# Mutations at a minibinder's interface with a BLUF domain protein

The target is a BLUF domain-containing protein from Pirellulaceae, possibly one domain of a longer chain. The site lies on helices near its C-terminus and the adjoining loops.

Target sequence: MFALAYASYSTVDASELDLDGIATRASSKNAVLGITGYLCYDHGVFFQYLEGEDREVVWDLMEVIGQDSRHDIVNKVDLGEHDERVFPEWSMRYLNRSDLRRVDLENVLEHSIFHMDPKLYGQENIVALIKALVANISARQSQLKAV

The starting design is a helical minibinder of 94 residues: SEREEVKRKVQELVRIFQSLFREAEEAGSDREKLAAFKREVEAVVRTVEAGEGQSDEAYIEVLKNAINALFRILVRLIEEIYLSPQYLEWDERQ

Here is the predicted structure of the unmutated complex.
Amino acid sequence: MFALAYASYSTVDASELDLDGIATRASSKNAVLGITGYLCYDHGVFFQYLEGEDREVVWDLMEVIGQDSRHDIVNKVDLGEHDERVFPEWSMRYLNRSDLRRVDLENVLEHSIFHMDPKLYGQENIVALIKALVANISARQSQLKAV
Amino acid sequence: SEREEVKRKVQELVRIFQSLFREAEEAGSDREKLAAFKREVEAVVRTVEAGEGQSDEAYIEVLKNAINALFRILVRLIEEIYLSPQYLEWDERQ
């Protein structure tokens, strides 16, 4: 499995975003591509984790996402390769604020979303934090089932 | 200014630690481990306070080093406490 994450600033107001529709369309496309992961949005910032078996497929998808005019990418992070798919049932799960609160690290995740600036925080520190947050969400997937 | 902005980022990280320590205490996490983490964060804060009298350029470097140290502590806290079997079992029962 190959994984990446990114953070971006929305270029449109929250009232103009159809987050459920975005997640539904992403889920359909990701299922065809063999991509799994999750999406967060809070206070004008997107964060997304993506994984797949084919590195080129994962990074080609990132290129398409980066071309979307509804946001500007702040940072793209190569999380490297790992043995097993972390989120096998999430073609694209949208994690809202209530979901983030249930994983007990909502403040850390929100801080990471707002502070993925490698010039200030260092790329290695951002990678390490993202991996720790992904592991936390993965450990609690059963608690994030149907609300 | 850059000095004030970077200092605010350090303060935000410290507030996150305060929240995480309270939650871990409520979960009955390892008190000795938590005390050690608290001492590590306090040591970084003391370094920031000790450096405040330096020039803006030198102090910004102190602040950036503090951010680096705090991020490393944060990752370890998540791994050792929030991903521990004890914490996960407690959280599932809530």

All structures and binding effects here are computed, not measured. Each round mutates the parent, meaning the best design so far.

## The outer helices and the central helix

Round 1 introduces E23N in helix 1 and E92A in helix 4, for a predicted gain. Binder Glu23 sits against target Asp104, so a neutral Asn may relieve repulsion, and binder Ser19 now hydrogen-bonds to that aspartate. Ala92 rests against target Gln143, which the glutamate only grazed. Either mutation could be responsible, and both carry forward.

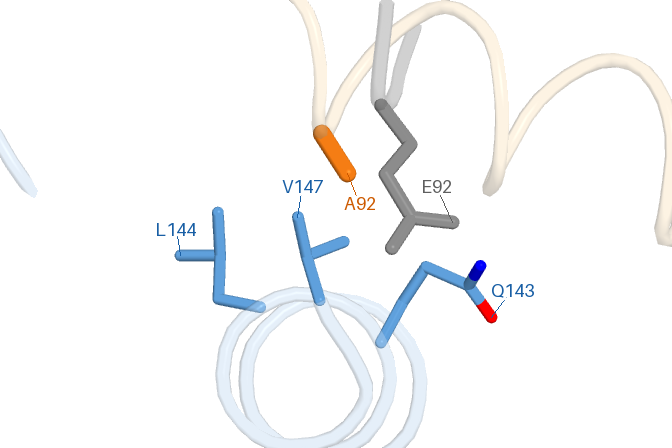
E92A beside target Gln143, Leu144 and Val147, with the old side chain gray, the new one orange and target residues blue. Each close-up shows one of several predicted models, with close polar atoms joined by dashes; some don't hold up in repeat predictions, and the text doesn't count them.

In round 2, F71M and I78L, both in the central helix 3, are predicted to strengthen binding. Met71 keeps the phenylalanine's contacts with target Tyr121, Asn125 and Leu129 and also reaches Met116 and Ile126. A flexible chain may follow this largely nonpolar surface better than a rigid ring. Leu78 stays on target Ala132 and Leu133 but gives up Leu105. The double mutant becomes the parent.

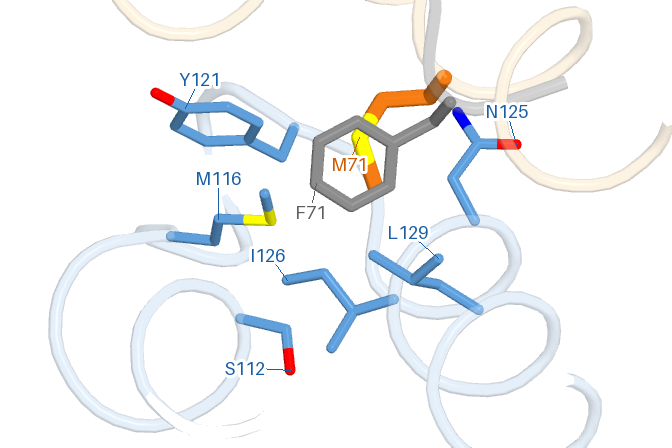
F71M among target Met116, Tyr121, Asn125, Ile126 and Leu129.

Round 3 pairs N23E with L83R and comes out ahead in the prediction. At the end of helix 3, Leu83 lies against target Ala135 and Asn136. Arginine preserves that packing, extends it to Ala139, and hydrogen-bonds to Asn136 and the Ala132 backbone. Binder Asp91 also gains a salt bridge to target Arg101. The restored Glu23 only brushes the target, making Arg83 the likelier contributor, though it is not tested alone. Both mutations are kept.

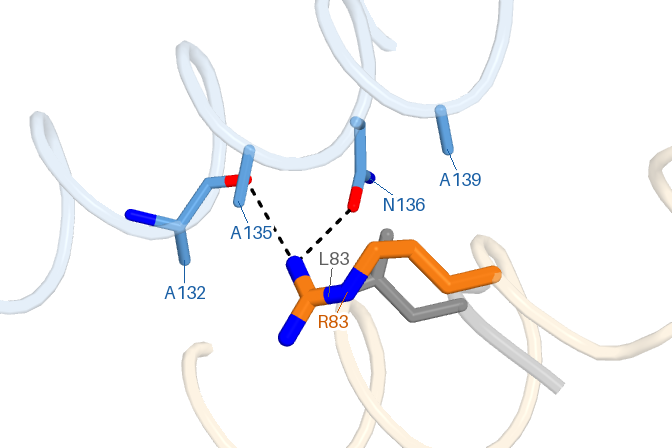
L83R with target Ala132, Ala135, Asn136 and Ala139.

Round 4, R83S with Y87L in helix 4, gives a predicted loss, so the parent stays. Serine appears too short to replace the arginine's packing and hydrogen bonds, and Leu87 loses the tyrosine's faint contact with target Arg101. The binder shifts on the target, and its Asp91 no longer pairs with that arginine.

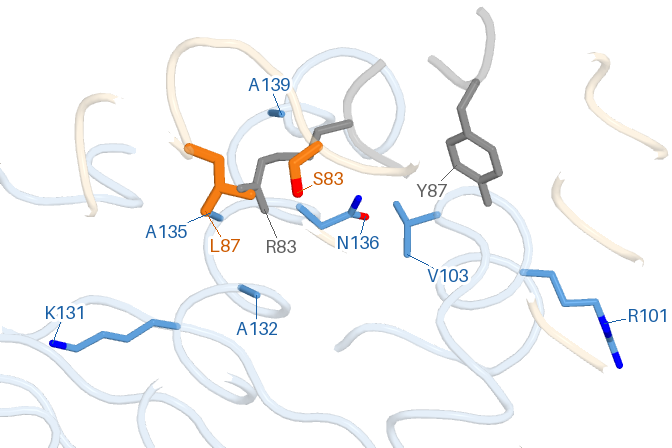
R83S and Y87L near target Arg101, Ala132, Asn136 and Ala139.

## Along helix 1

L13D and R72V, in round 5, are predicted to impair binding and are dropped. Binder Leu13 lies against target Tyr121, whereas Asp13 hydrogen-bonds to His111 and His115 instead. Binder Lys9 also leaves Tyr121, and Met71 loses target Met116. The new polar bonds may not repay the lost packing. Position 72, on helix 3, hardly reaches target Asn125 with either side chain.

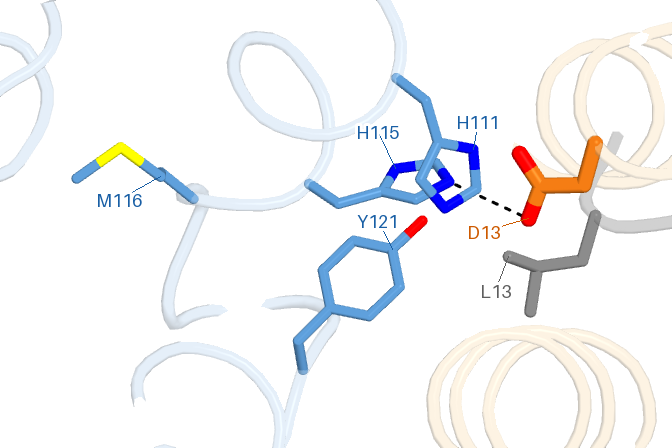
L13D with target His111, His115, Met116 and Tyr121.

Round 6 combines E23M and A92N, which come out behind in the prediction. Met23 settles on target Val103, where glutamate merely skims Arg101, Arg102 and Val103. However, Asn92 loosens the alanine's contact with target Gln143, and binder Met71 and Leu78 lose packing on target Leu129, Ala132 and Leu133. The added edge contact may come at the centre's expense. Neither mutation is retained.

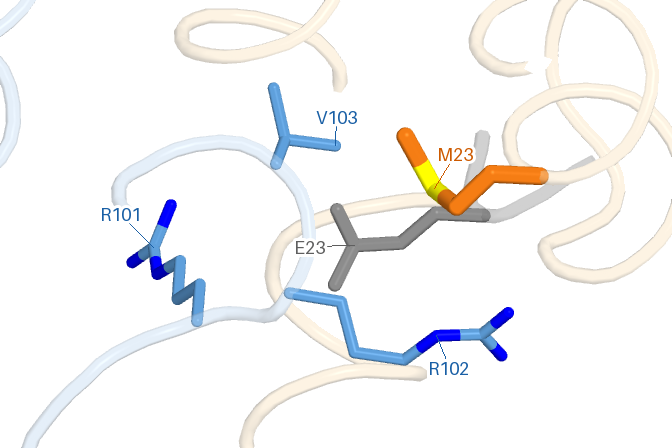
E23M beside target Arg101, Arg102 and Val103.

Round 7 makes S19A and E23L, a pair predicted to be harmful. Alanine lacks the hydroxyl through which the parent's Ser19 bonds to target Glu106, and Leu23 finds no lasting partner. Binder Leu78 and Arg83 shed some packing too. Polar groups seem to have been removed for little return, and the parent stands.

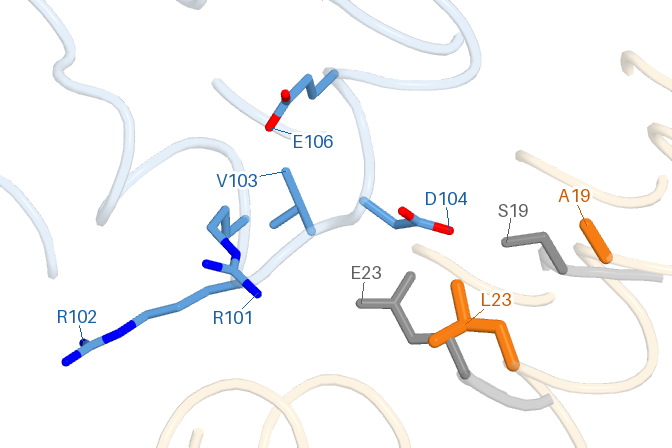
S19A and E23L near target Arg101, Arg102, Val103 and Glu106.

In round 8, S19N and E23W are predicted to weaken binding. Asn19, although polar, does not maintain the bond to target Glu106. Trp23 covers target Val103 and Leu105, but binder Met71 and Leu78 lose the same contacts as in round 6. Extra nonpolar surface at this edge again appears a poor trade, and the variant is set aside.

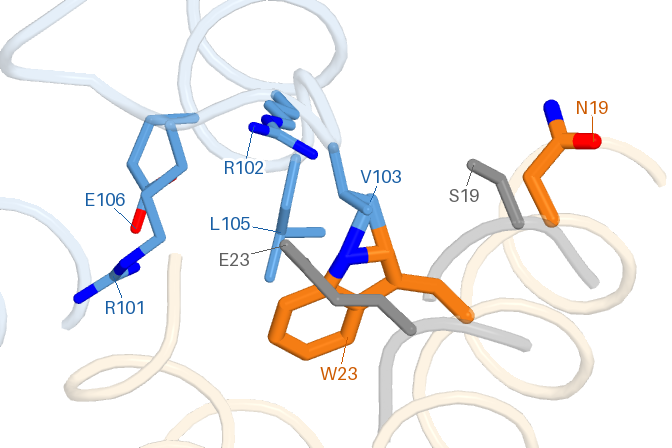
S19N and E23W with target Val103, Leu105 and Glu106.

## Helix 3 and its neighbours

Round 9 brings V75T and L78I, with essentially no predicted change. Threonine, similar to valine in shape but more polar, keeps target Ala128 and loses Leu129. Ile78 meets target Ala132 and Leu133 just as leucine does. Elsewhere, new packing by binder Leu20 and Leu88 may offset the lost salt bridge from Asp91 to target Arg140. The parent is retained.

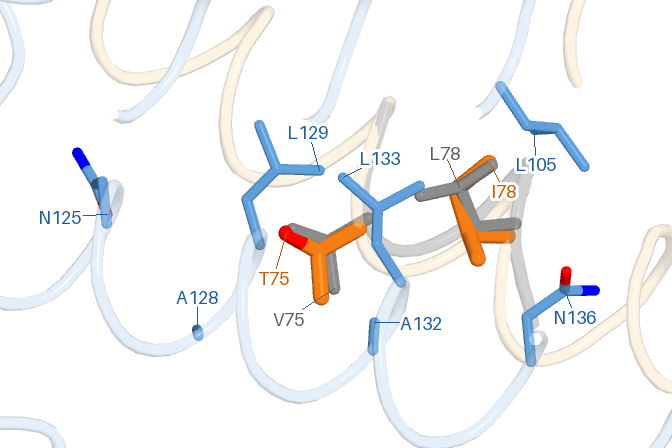
V75T and L78I facing target Ala128, Leu129, Ala132 and Leu133.

Y82F and R83I, in round 10, are predicted to be harmless but do not displace the parent. The ring at 82 moves from target Val103 to Leu105, and its backbone hydrogen-bonds to Asn136. Ile83 forfeits the arginine's hydrogen bonds while staying against target Ala135 and Asn136. Those bonds therefore seem replaceable, at least when packing remains and a neighbour supplies another.

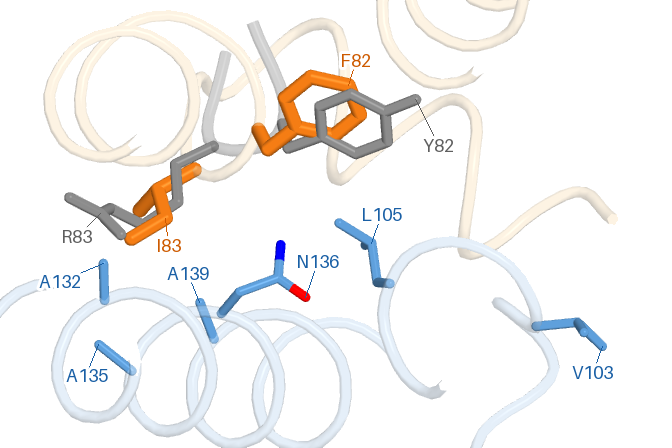
Y82F and R83I with target Val103, Leu105, Ala135 and Asn136.

Round 11, K64H with D91H, comes out about level in the prediction, leaving the parent in place. His64 lies on target Leu120 as lysine does. In helix 4, His91 exchanges the aspartate's salt bridges with target Arg101 and Arg140 for packing against both, plus hydrogen bonds to Arg140 and the Leu100 backbone. A negative charge here appears dispensable if other polar contacts take over.

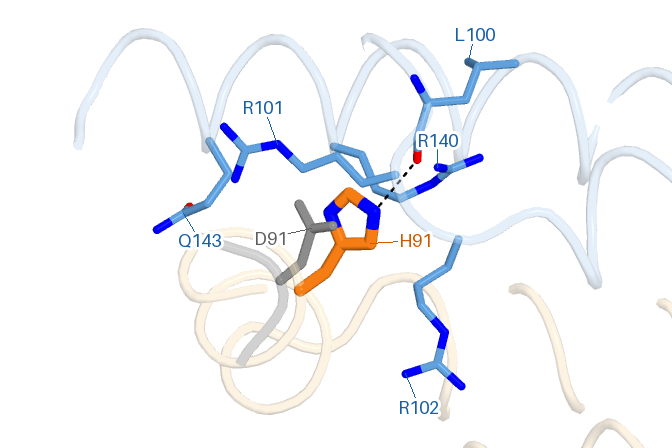
D91H near target Leu100, Arg101 and Arg140.

Round 12 introduces K9I and Y82S, and the predicted loss is large. On helix 1, Ile9 keeps the lysine's contact with target Tyr121 and adds Leu120. Ser82 meets target Ala135 and Asn136 instead of Val103. The binder repositions, and its Val6, Leu13 and Met71 lose target Leu120, Tyr121 and Met116, respectively. Removing the ring may take away a support, although K9I could share the blame. Both are discarded.

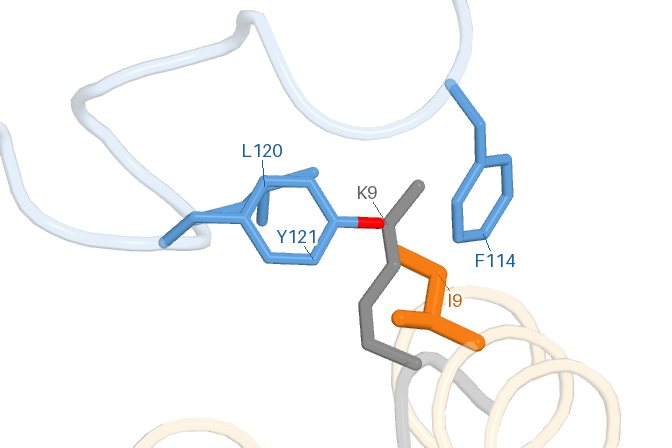
K9I beside target Phe114, Leu120 and Tyr121.

In round 13, L74S and R83P are predicted to weaken binding severely and are not carried forward. Ser74 scarcely reaches target Leu129, the leucine's hydrophobic partner. Pro83 retains only a glancing contact with target Asn136 and, lacking a backbone NH, may disturb the end of helix 3. Consistent with that, binder Leu88 and Asp91 in the next helix lose target Ala139 and Arg101.

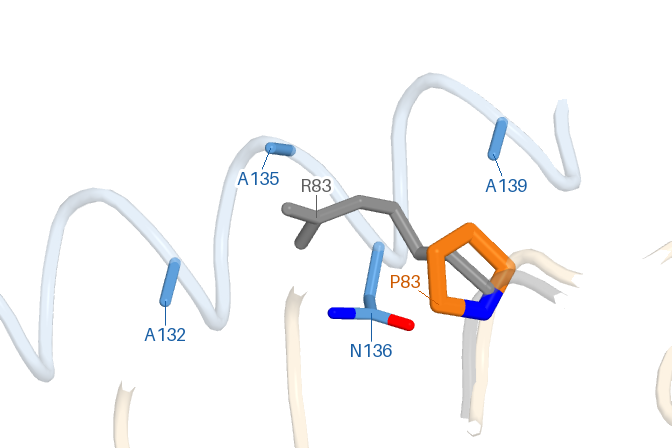
R83P with target Ala132, Ala135, Asn136 and Ala139.

Round 14 installs Y82W and L88W, for a predicted loss. Trp82 trades target Val103 for Glu106, Ala132, Leu133 and Asn136, while Trp88 trades Ala139 for Asn136 and Arg140. Meanwhile binder Met71, Leu78 and Arg83 each give up some packing, suggesting that the bulky rings compete with the existing fit. The parent is unchanged.

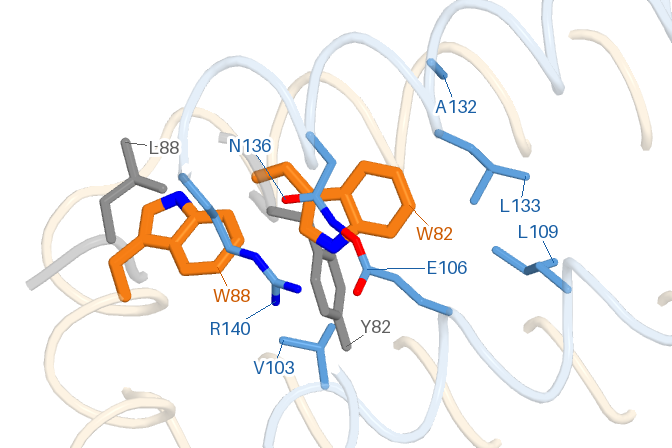
Y82W and L88W among target Glu106, Ala132, Leu133, Asn136 and Arg140.

With L13F and I67E, round 15 falls behind in the prediction and is not adopted. Phe13 leaves target Tyr121 for His111. Glu67 hydrogen-bonds to target Tyr121 but loses the isoleucine's contact with Leu120, and binder Lys9 comes away from the tyrosine. As in round 5, thinner nonpolar cover around that ring is a plausible cause.

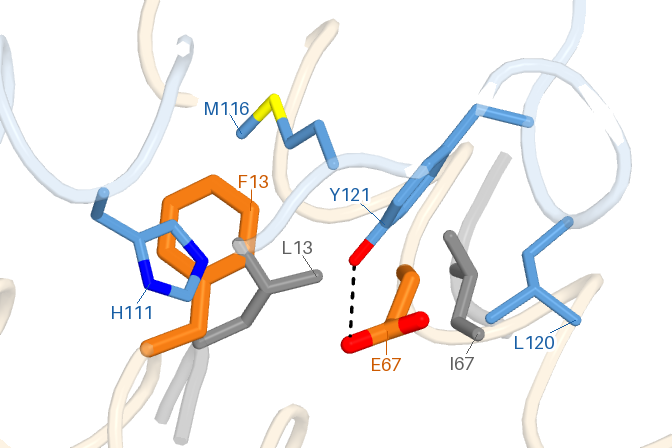
L13F and I67E with target His111, Met116, Leu120 and Tyr121.

## The whole interface

The best design is the round 3 variant, which is predicted to be far ahead of the start and differs from it by F71M, I78L, L83R and E92A.

Final sequence: SEREEVKRKVQELVRIFQSLFREAEEAGSDREKLAAFKREVEAVVRTVEAGEGQSDEAYIEVLKNAINALMRILVRLLEEIYRSPQYLEWDARQ

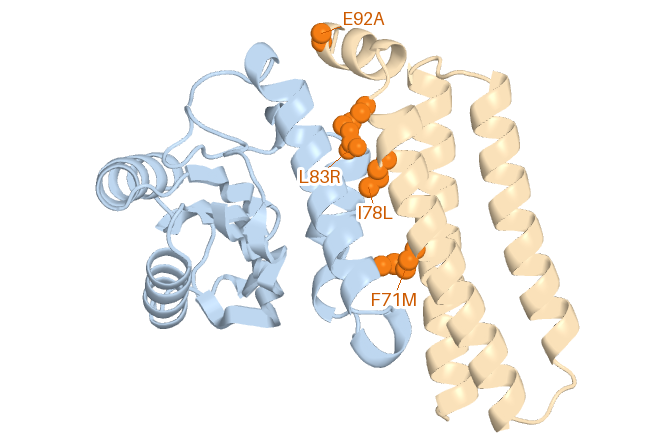
The final complex, with the target pale blue, the binder pale orange and side chains that differ from the start as orange spheres.

Because mutations come in pairs, preferences at single positions are inferences. The predictions favor a nonpolar face on binder helix 3: Ile67 against target Leu120 and Tyr121, flexible Met71 reaching Met116 and Ile126, and Leu74, Val75 and Leu78 along Ala128, Leu129, Ala132 and Leu133. Thr75 with Ile78 is tolerated. At that helix's end, they favor Tyr or Phe at 82 and a side chain at 83 large enough to pack, such as Arg, or Ile alongside Phe82.

On the binder's flanks, the predictions favor Leu13 against target Tyr121, Ser19 bonded to Glu106, a polar residue at 23, a polar partner at 91 for target Arg101 and Arg140, and a small Ala92. They disfavor variants with nonpolar residues at 23, acids at 13 or 67, Phe at 13, serine at 74, 82 or 83, proline at 83, or paired tryptophans at 82 and 88. New contacts at the edges tend not to pay in the predictions when helix 3 loses packing along with them.